# Reading the interface of a HypA minibinder

A histidine at the very start of the target chain gives this site its character, with a ring that can both form hydrogen bonds and lie against other side chains. The target is the hydrogenase maturation factor HypA from a Candidatus Bathyarchaeota archaeon, and its partner is an 82-residue minibinder. All structures and binding effects here are computed, not measured.

Target sequence: MLHEFSTAQTIIETIIKVAEKHNAKCVTEVNLEIGALTLLNIEQLTFSLKVLSEKTIVEGAKFKINYTPVKLKCLKCGYENIVKAEELNYEWPEFVFQFKCLKCGSKEVEAVEGKSCIIKDIKIKV

Starting binder: GPAAFARNASLAEFVEEARAMAEFLRRRYRNYPGDRRRIRRILMRLARFFYRQLLRQGTDPREARRQYRRYRRIIDRVLRRL

Predicted starting complex, target first:
């Protein structure tokens, strides 16, 4: 299971590494894209990011976090389609099993996008 | 939507998050009395976060308050080990 705190640790470590490579004095803004299938709670992730940024060059940065839609690929016929985050209902018991190929009906469908956490960009002061 | 990403607020998940967070904070803030109060304050925010998740998931308020008290006991245990 992906936890908000451990995910935030990886994010902050990466941001610091990138910012230091560019001789930043501080980071002022971080733009994140969170895969809809990570099931990460954005509010809890933001809390963890703020805690982890204290006493670092990321302290006080504004976090902009958005969900990334799911990209599905049929393993049987190759058909691909996009499912937006708002089209997902994570309260259904069949959430994982609702993915069927829209073209051939196969249940052999893989999410090839929507499972990752990506740092889109950062803003720094040099 | 945001409600669709409601996380399971199980006791086991709280223990894992609280321990990881406390270990990090101990290393960052060094071990002196003011830092323990800060660490406790942060862990209490985490406990309230998990409590809110229980309520969002439809947990009976009495059961949610009981679980919240268990979170607080875990915080006390975690702090004693610092």
């Amino acid at each position: 299971m992906l936890h908000e705190f451990s995910t935030a640790q990886t994010i902050i470590e990466t941001i610091i590494k990138v910012a230091e490579k560019h001789n930043a004095k501080c980071v002022t803004e971080v733009n994140l894209e969170i895969g809809a299938l990570t099931l990460l709670n954005i509010e809890q992730l933001t809390f963890s990011l703020k805690v982890l940024s204290e006493k670092t060059i990321v302290e006080g940065a504004k976090f902009k976090i958005n969900y990334t839609p799911v990209k599905l690929k049929c393993l049987k016929c190759g058909y691909e389609n996009i499912v937006k985050a708002e089209e997902l209902n994570y309260e259904w018991p069949e959430f994982v099993f609702q993915f069927k190929c829209l073209k051939c009906g196969s249940k052999e469908v893989e999410a090839v996008e929507g499972k990752s956490c990506i740092i889109k960009d950062i803003k720094i002061k040099v | 939507g945001p409600a669709a990403f409601a996380r399971n607020a199980s006791l086991a998940e709280f223990v894992e998050e609280a321990r990881a967070m406390a270990e990090f904070l101990r290393r960052r803030y060094r071990n002196y009395p003011g830092d323990r109060r800060r660490i406790r304050r942060i862990l209490m925010r985490l406990a309230r976060f998990f409590y809110r998740q229980l309520l969002r998931q439809g947990t009976d308020p009495r059961e949610a308050r009981r679980q919240y008290r268990r979170y607080r006991r875990i915080i006390d245990r975690v702090l004693r080990r610092l």

In the starting model, the binder's first helix runs from target H3 and F5 to V51 and K55. Its second helix faces target E43, Q44 and F47, and its opening loop reaches target Y67 and Y90. Each mutant is compared with the template, the best design so far.

## R to Y at position 45

Does this mutation make the binder less sticky?

Prediction: Yes, far less sticky, so the template stays. Binder R45, in the second helix, lies against target F47, whereas the mutant has no reliable placement. Tyrosine's large, rigid side chain may not fit where arginine can bend.

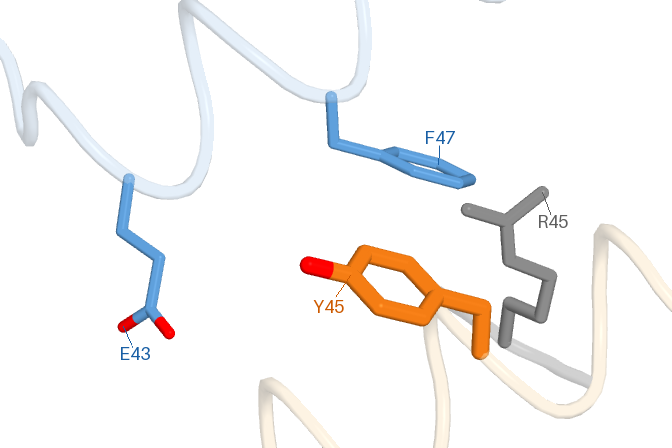
R to Y at position 45, with the old side chain gray, the new one orange, and target E43 and F47 blue. These views use one predicted model apiece and draw its polar contacts as dashes; the text counts only contacts that most of the models share.

## E to K at position 17

Imagine the template with only this mutation. How would its affinity compare?

Prediction: Much lower, and the mutation is dropped. In the first helix, binder E17 hydrogen-bonds to target H3 and the backbone of target F5, despite lying near the negative target E4. The mutant cannot be placed with confidence. Lysine's side chain accepts no hydrogen bonds, which probably outweighs any relief of charge repulsion.

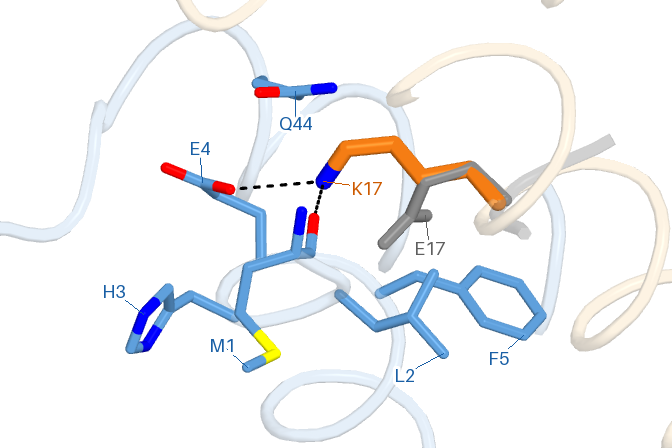
E to K at position 17, with target H3, E4, F5 and Q44.

## M to F at position 21

How does this mutant stack up against the template on binding?

Prediction: Behind it, so methionine stays. Binder M21 reaches from the first helix to target F5 and F47. The mutant's position is uncertain, but a flexible chain plausibly fits among those rings better than another ring does.

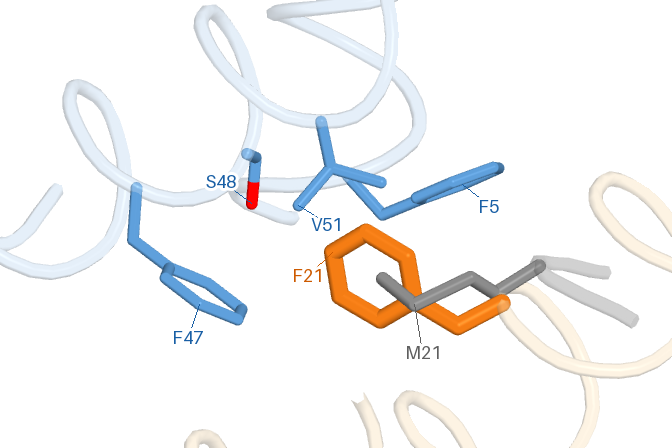
M to F at position 21, with target F5, F47, S48 and V51.

## R to T at position 7

Does binding survive this mutation intact?

Prediction: No, it weakens, and arginine is kept. Binder R7, in the opening loop, forms a hydrogen bond with target H3 and a salt bridge with target E4. No dependable arrangement emerges with threonine, which presumably lacks the reach and charge needed.

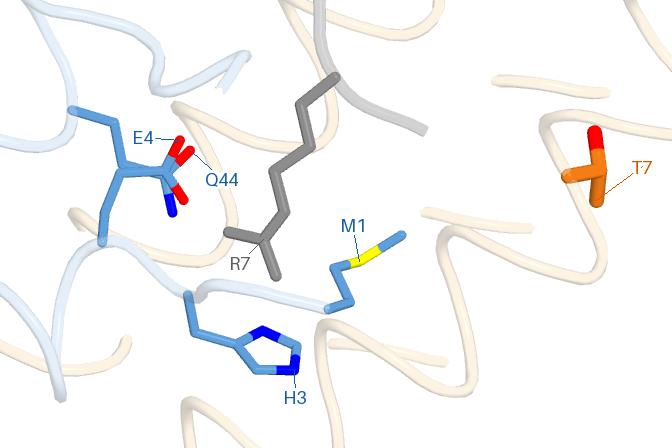
R to T at position 7, with the mutant laid onto the template's pose beside target M1, H3, E4 and Q44.

## F to W at position 24

With tryptophan here, does the binder become less sticky?

Prediction: Yes, less sticky, and the template stands. Binder F24, in the first helix, nestles against target F5 and L52. The mutant complex is unresolved; the double ring may be too broad for this nonpolar patch.

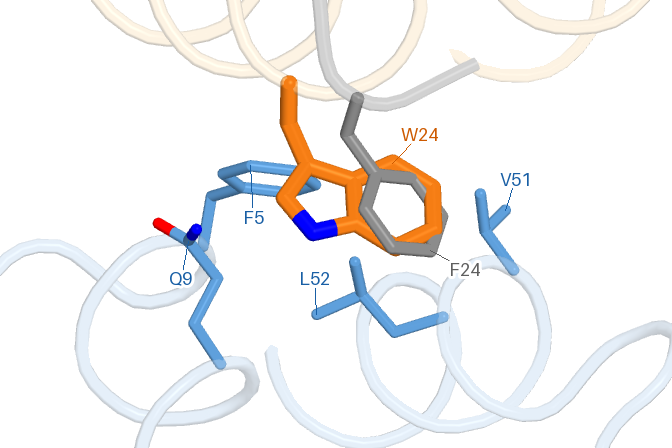
F to W at position 24, with target F5, Q9, V51 and L52.

## F to Q at position 5

Suppose only this loop residue changes. What happens to affinity?

Prediction: It falls, so glutamine is set aside. The binder's F5 touches target A36, L39, Y67 and Y90, while the mutant lacks a trustworthy pose. A polar amide seems a poor partner for that largely hydrophobic surface.

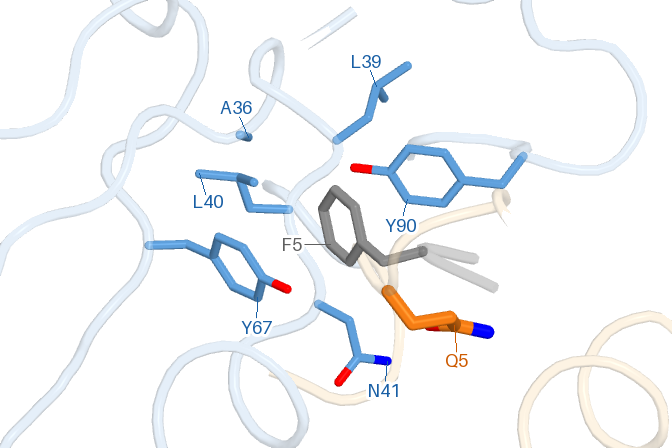
F to Q at position 5, with target A36, L39, Y67 and Y90.

## F to M at position 50

Where does this mutant stand against the template on binding?

Prediction: Behind it, and phenylalanine remains. Binder F50, in the second helix, only grazes target Q44, yet the mutant has no clear placement. So faint a contact does not explain the loss.

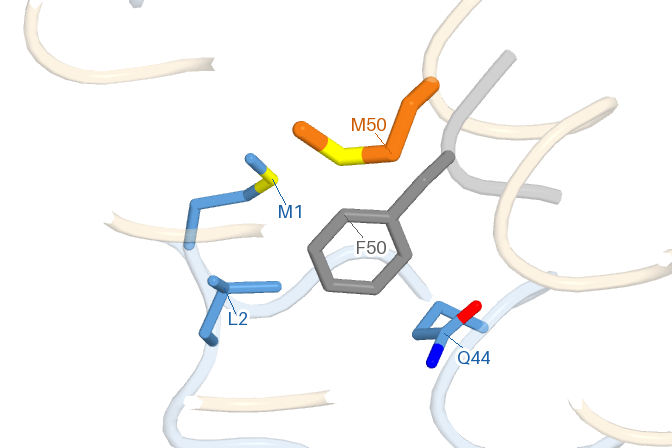
F to M at position 50, with target M1, L2 and Q44.

## E to Q at position 17

Does binding come through this mutation intact?

Prediction: No, it weakens, so glutamate stays. Glutamine has nearly the shape of binder E17, but the template's hydrogen bonds to target H3 and F5 give way to an uncertain pose. Together with the lysine mutant, this suggests that the negative charge itself helps.

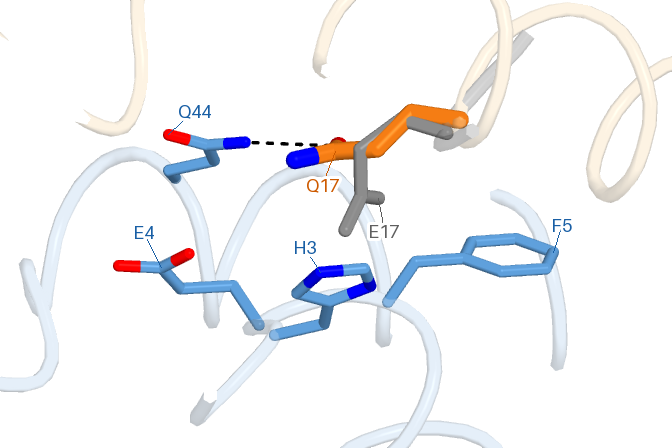
E to Q at position 17, with target H3, E4, F5 and Q44.

## R to H at position 45

Is the binder less sticky with histidine here?

Prediction: No, it is stickier, and this mutant becomes the template. Binder H45 keeps arginine's contact with target F47 and adds a hydrogen bond to target Q44. Binder F49 now meets target N41, while binder E16, A20 and M21 lose contacts with target H3, F5 and F47, respectively. A compact polar ring may fit where the larger tyrosine does not.

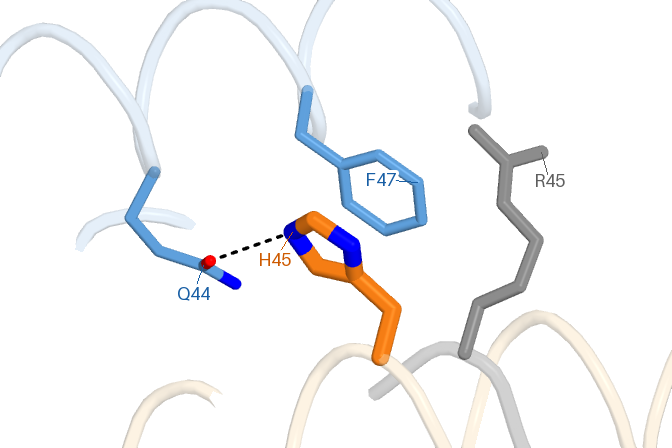
R to H at position 45, with target Q44 and F47.

## A to L at position 4

Picture the new template with just this mutation. How does its affinity compare?

Prediction: Lower, so alanine is retained. Binder A4, in the opening loop, brushes target N41 and Y67. Leucine instead rests against target E86, and the binder shifts. Hydrophobic bulk beside a charged residue may be a poor trade.

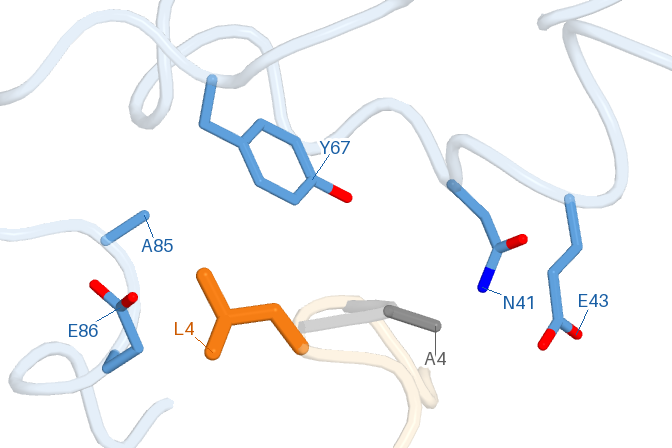
A to L at position 4, with target N41, Y67 and E86.

## L to V at position 79

How does this mutant measure up to the template on binding?

Prediction: It falls behind and is discarded. Neither side chain at this third-helix position makes lasting contact with the target, though the pose moves. The contacts leave the loss unexplained.

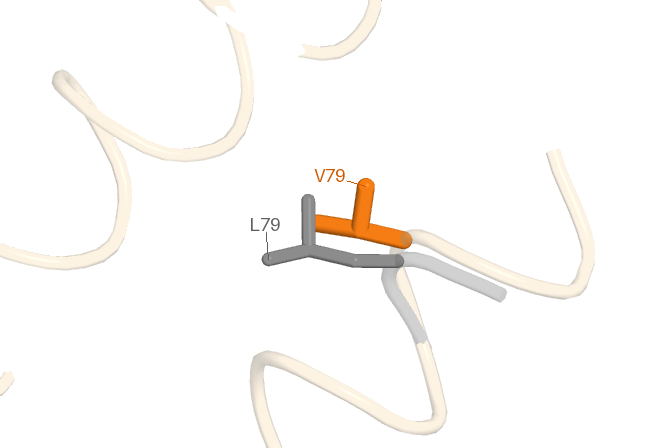
L to V at position 79, with no target residue near enough to draw.

## Q to R at position 53

Does binding hold up under this mutation?

Prediction: No, it weakens, and the template is unchanged. Binder Q53, in the second helix, skims target N41, while arginine finds no steady partner. The binder shifts, restoring its A20 and M21 contacts with target F5 and F47 but bringing its E13 near target E4. That repulsion might contribute, though the cause is unclear.

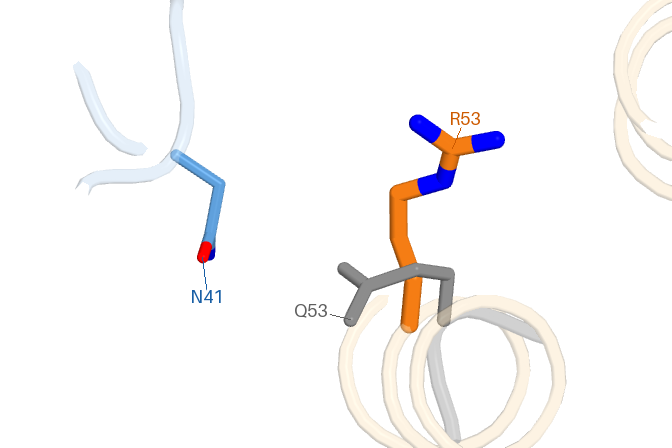
Q to R at position 53, with target N41.

## F to Y at position 24

Does adding a hydroxyl to this ring make the binder less sticky?

Prediction: Yes, far less sticky, so phenylalanine stays. Binder F24 sits against target F5 and L52, but the mutant finds no convincing placement. Tyrosine and tryptophan both add size and a polar group, and this patch probably has little tolerance for that combination.

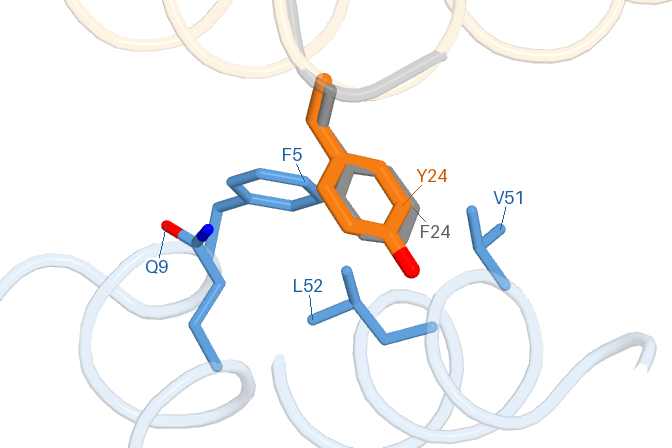
F to Y at position 24, with target F5, Q9, V51 and L52.

## F to I at position 49

Imagine changing only this second-helix residue. How would affinity compare?

Prediction: Much higher, and the mutant becomes the template. Binder F49 contacts target N41 and Q44, whereas I49 settles against target E43, Q44 and F47. As the pose shifts, binder A6 meets target N41, binder R7 forms a backbone-to-backbone hydrogen bond with target L39, and binder E17 hydrogen-bonds to target Q44. The smaller, branched side chain may let the whole binder seat better.

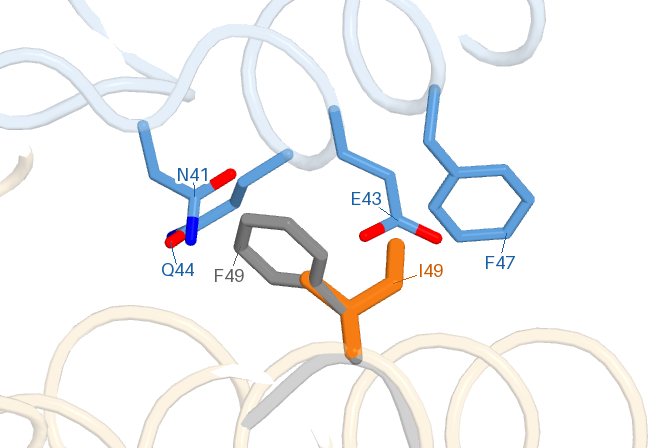
F to I at position 49, with the old binder laid onto the new pose beside target N41, E43, Q44 and F47.

## E to H at position 16

How does this mutant stack up against the template on binding?

Prediction: Ahead of it, so histidine is carried forward. In the current template, binder E16 in the first helix hydrogen-bonds to target H3; H16 leans against that residue instead. Binder E13 gains a hydrogen bond to target H3, though it also nears target E4, and binder A4 reaches target Y90. Sharing target H3 between a ring and a hydrogen-bond partner may explain the gain.

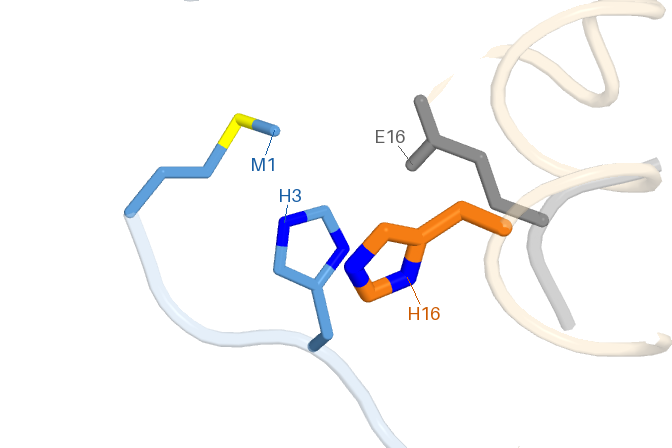
E to H at position 16, with target M1 and H3.

## G to P at position 58

Does binding survive this loop mutation intact?

Prediction: No, it weakens, and glycine stays. Neither residue steadily touches the target. Elsewhere, binder F14 and M21 gain contacts with target Q44 and S48, binder R7 loses its hydrogen bond to the target L2 backbone, and binder E13 loses both its bond to target H3 and its closeness to E4. Proline's stiffness may reshape the binder from a distance.

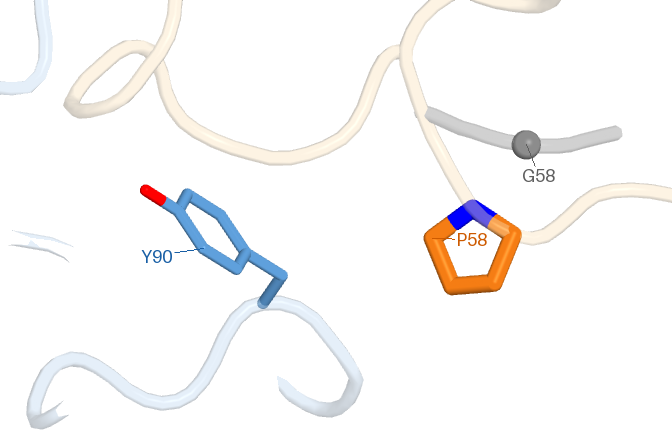
G to P at position 58, with target Y90.

## F to P at position 5

With proline here, does the binder become less sticky?

Prediction: No, about equally sticky, and the template is kept. Binder F5 contacts target A36, Y67, A85 and L88. P5 contacts target Y67, L88 and Y90, while binder A4 lets go of Y90. Given the earlier loss with glutamine, nonpolar character may matter more here than aromaticity.

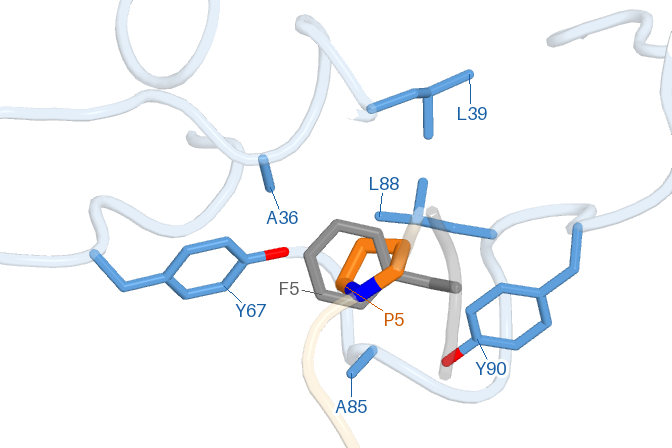
F to P at position 5, with target A36, Y67, A85, L88 and Y90.

## What does this target want from a binder?

The best design combines E to H at position 16, R to H at position 45 and F to I at position 49. It is predicted to bind far better than the start, with a confidently modelled interface.

Final binder: GPAAFARNASLAEFVHEARAMAEFLRRRYRNYPGDRRRIRRILMHLARIFYRQLLRQGTDPREARRQYRRYRRIIDRVLRRL

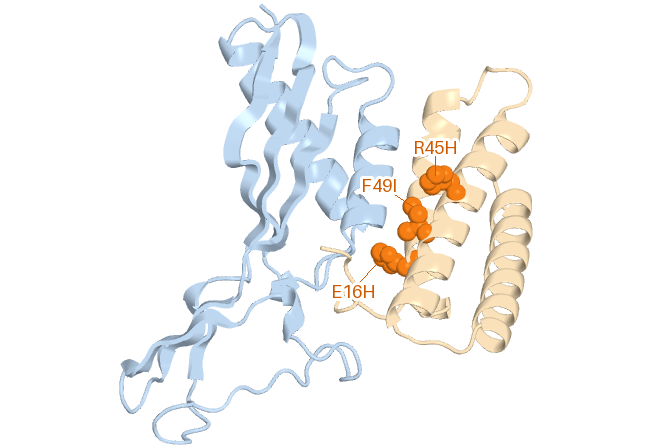
The final complex, with the target pale blue, the binder pale orange and the mutated side chains as orange spheres.

The predictions favor a close-fitting hydrophobic centre, with flexible M21 and plain aromatic F24 on the binder covering target F5, F47, V51 and L52. Beside target F47, they favor compact side chains: histidine at binder position 45 and isoleucine at 49. Around target H3 and E4, they favor the binder's long, positive R7, its H16 ring and its negative E17. Binder position 5 appears to need a nonpolar residue, with phenylalanine or proline serving about equally.

The predictions argue against bulkier side chains at binder positions 4, 21 and 24, tyrosine at 45, and loss of the existing charges at 7 and 17. They also favor keeping binder F50, Q53, G58 and L79 over the replacements tried, a reminder that residues with little or no target contact are not necessarily free to change.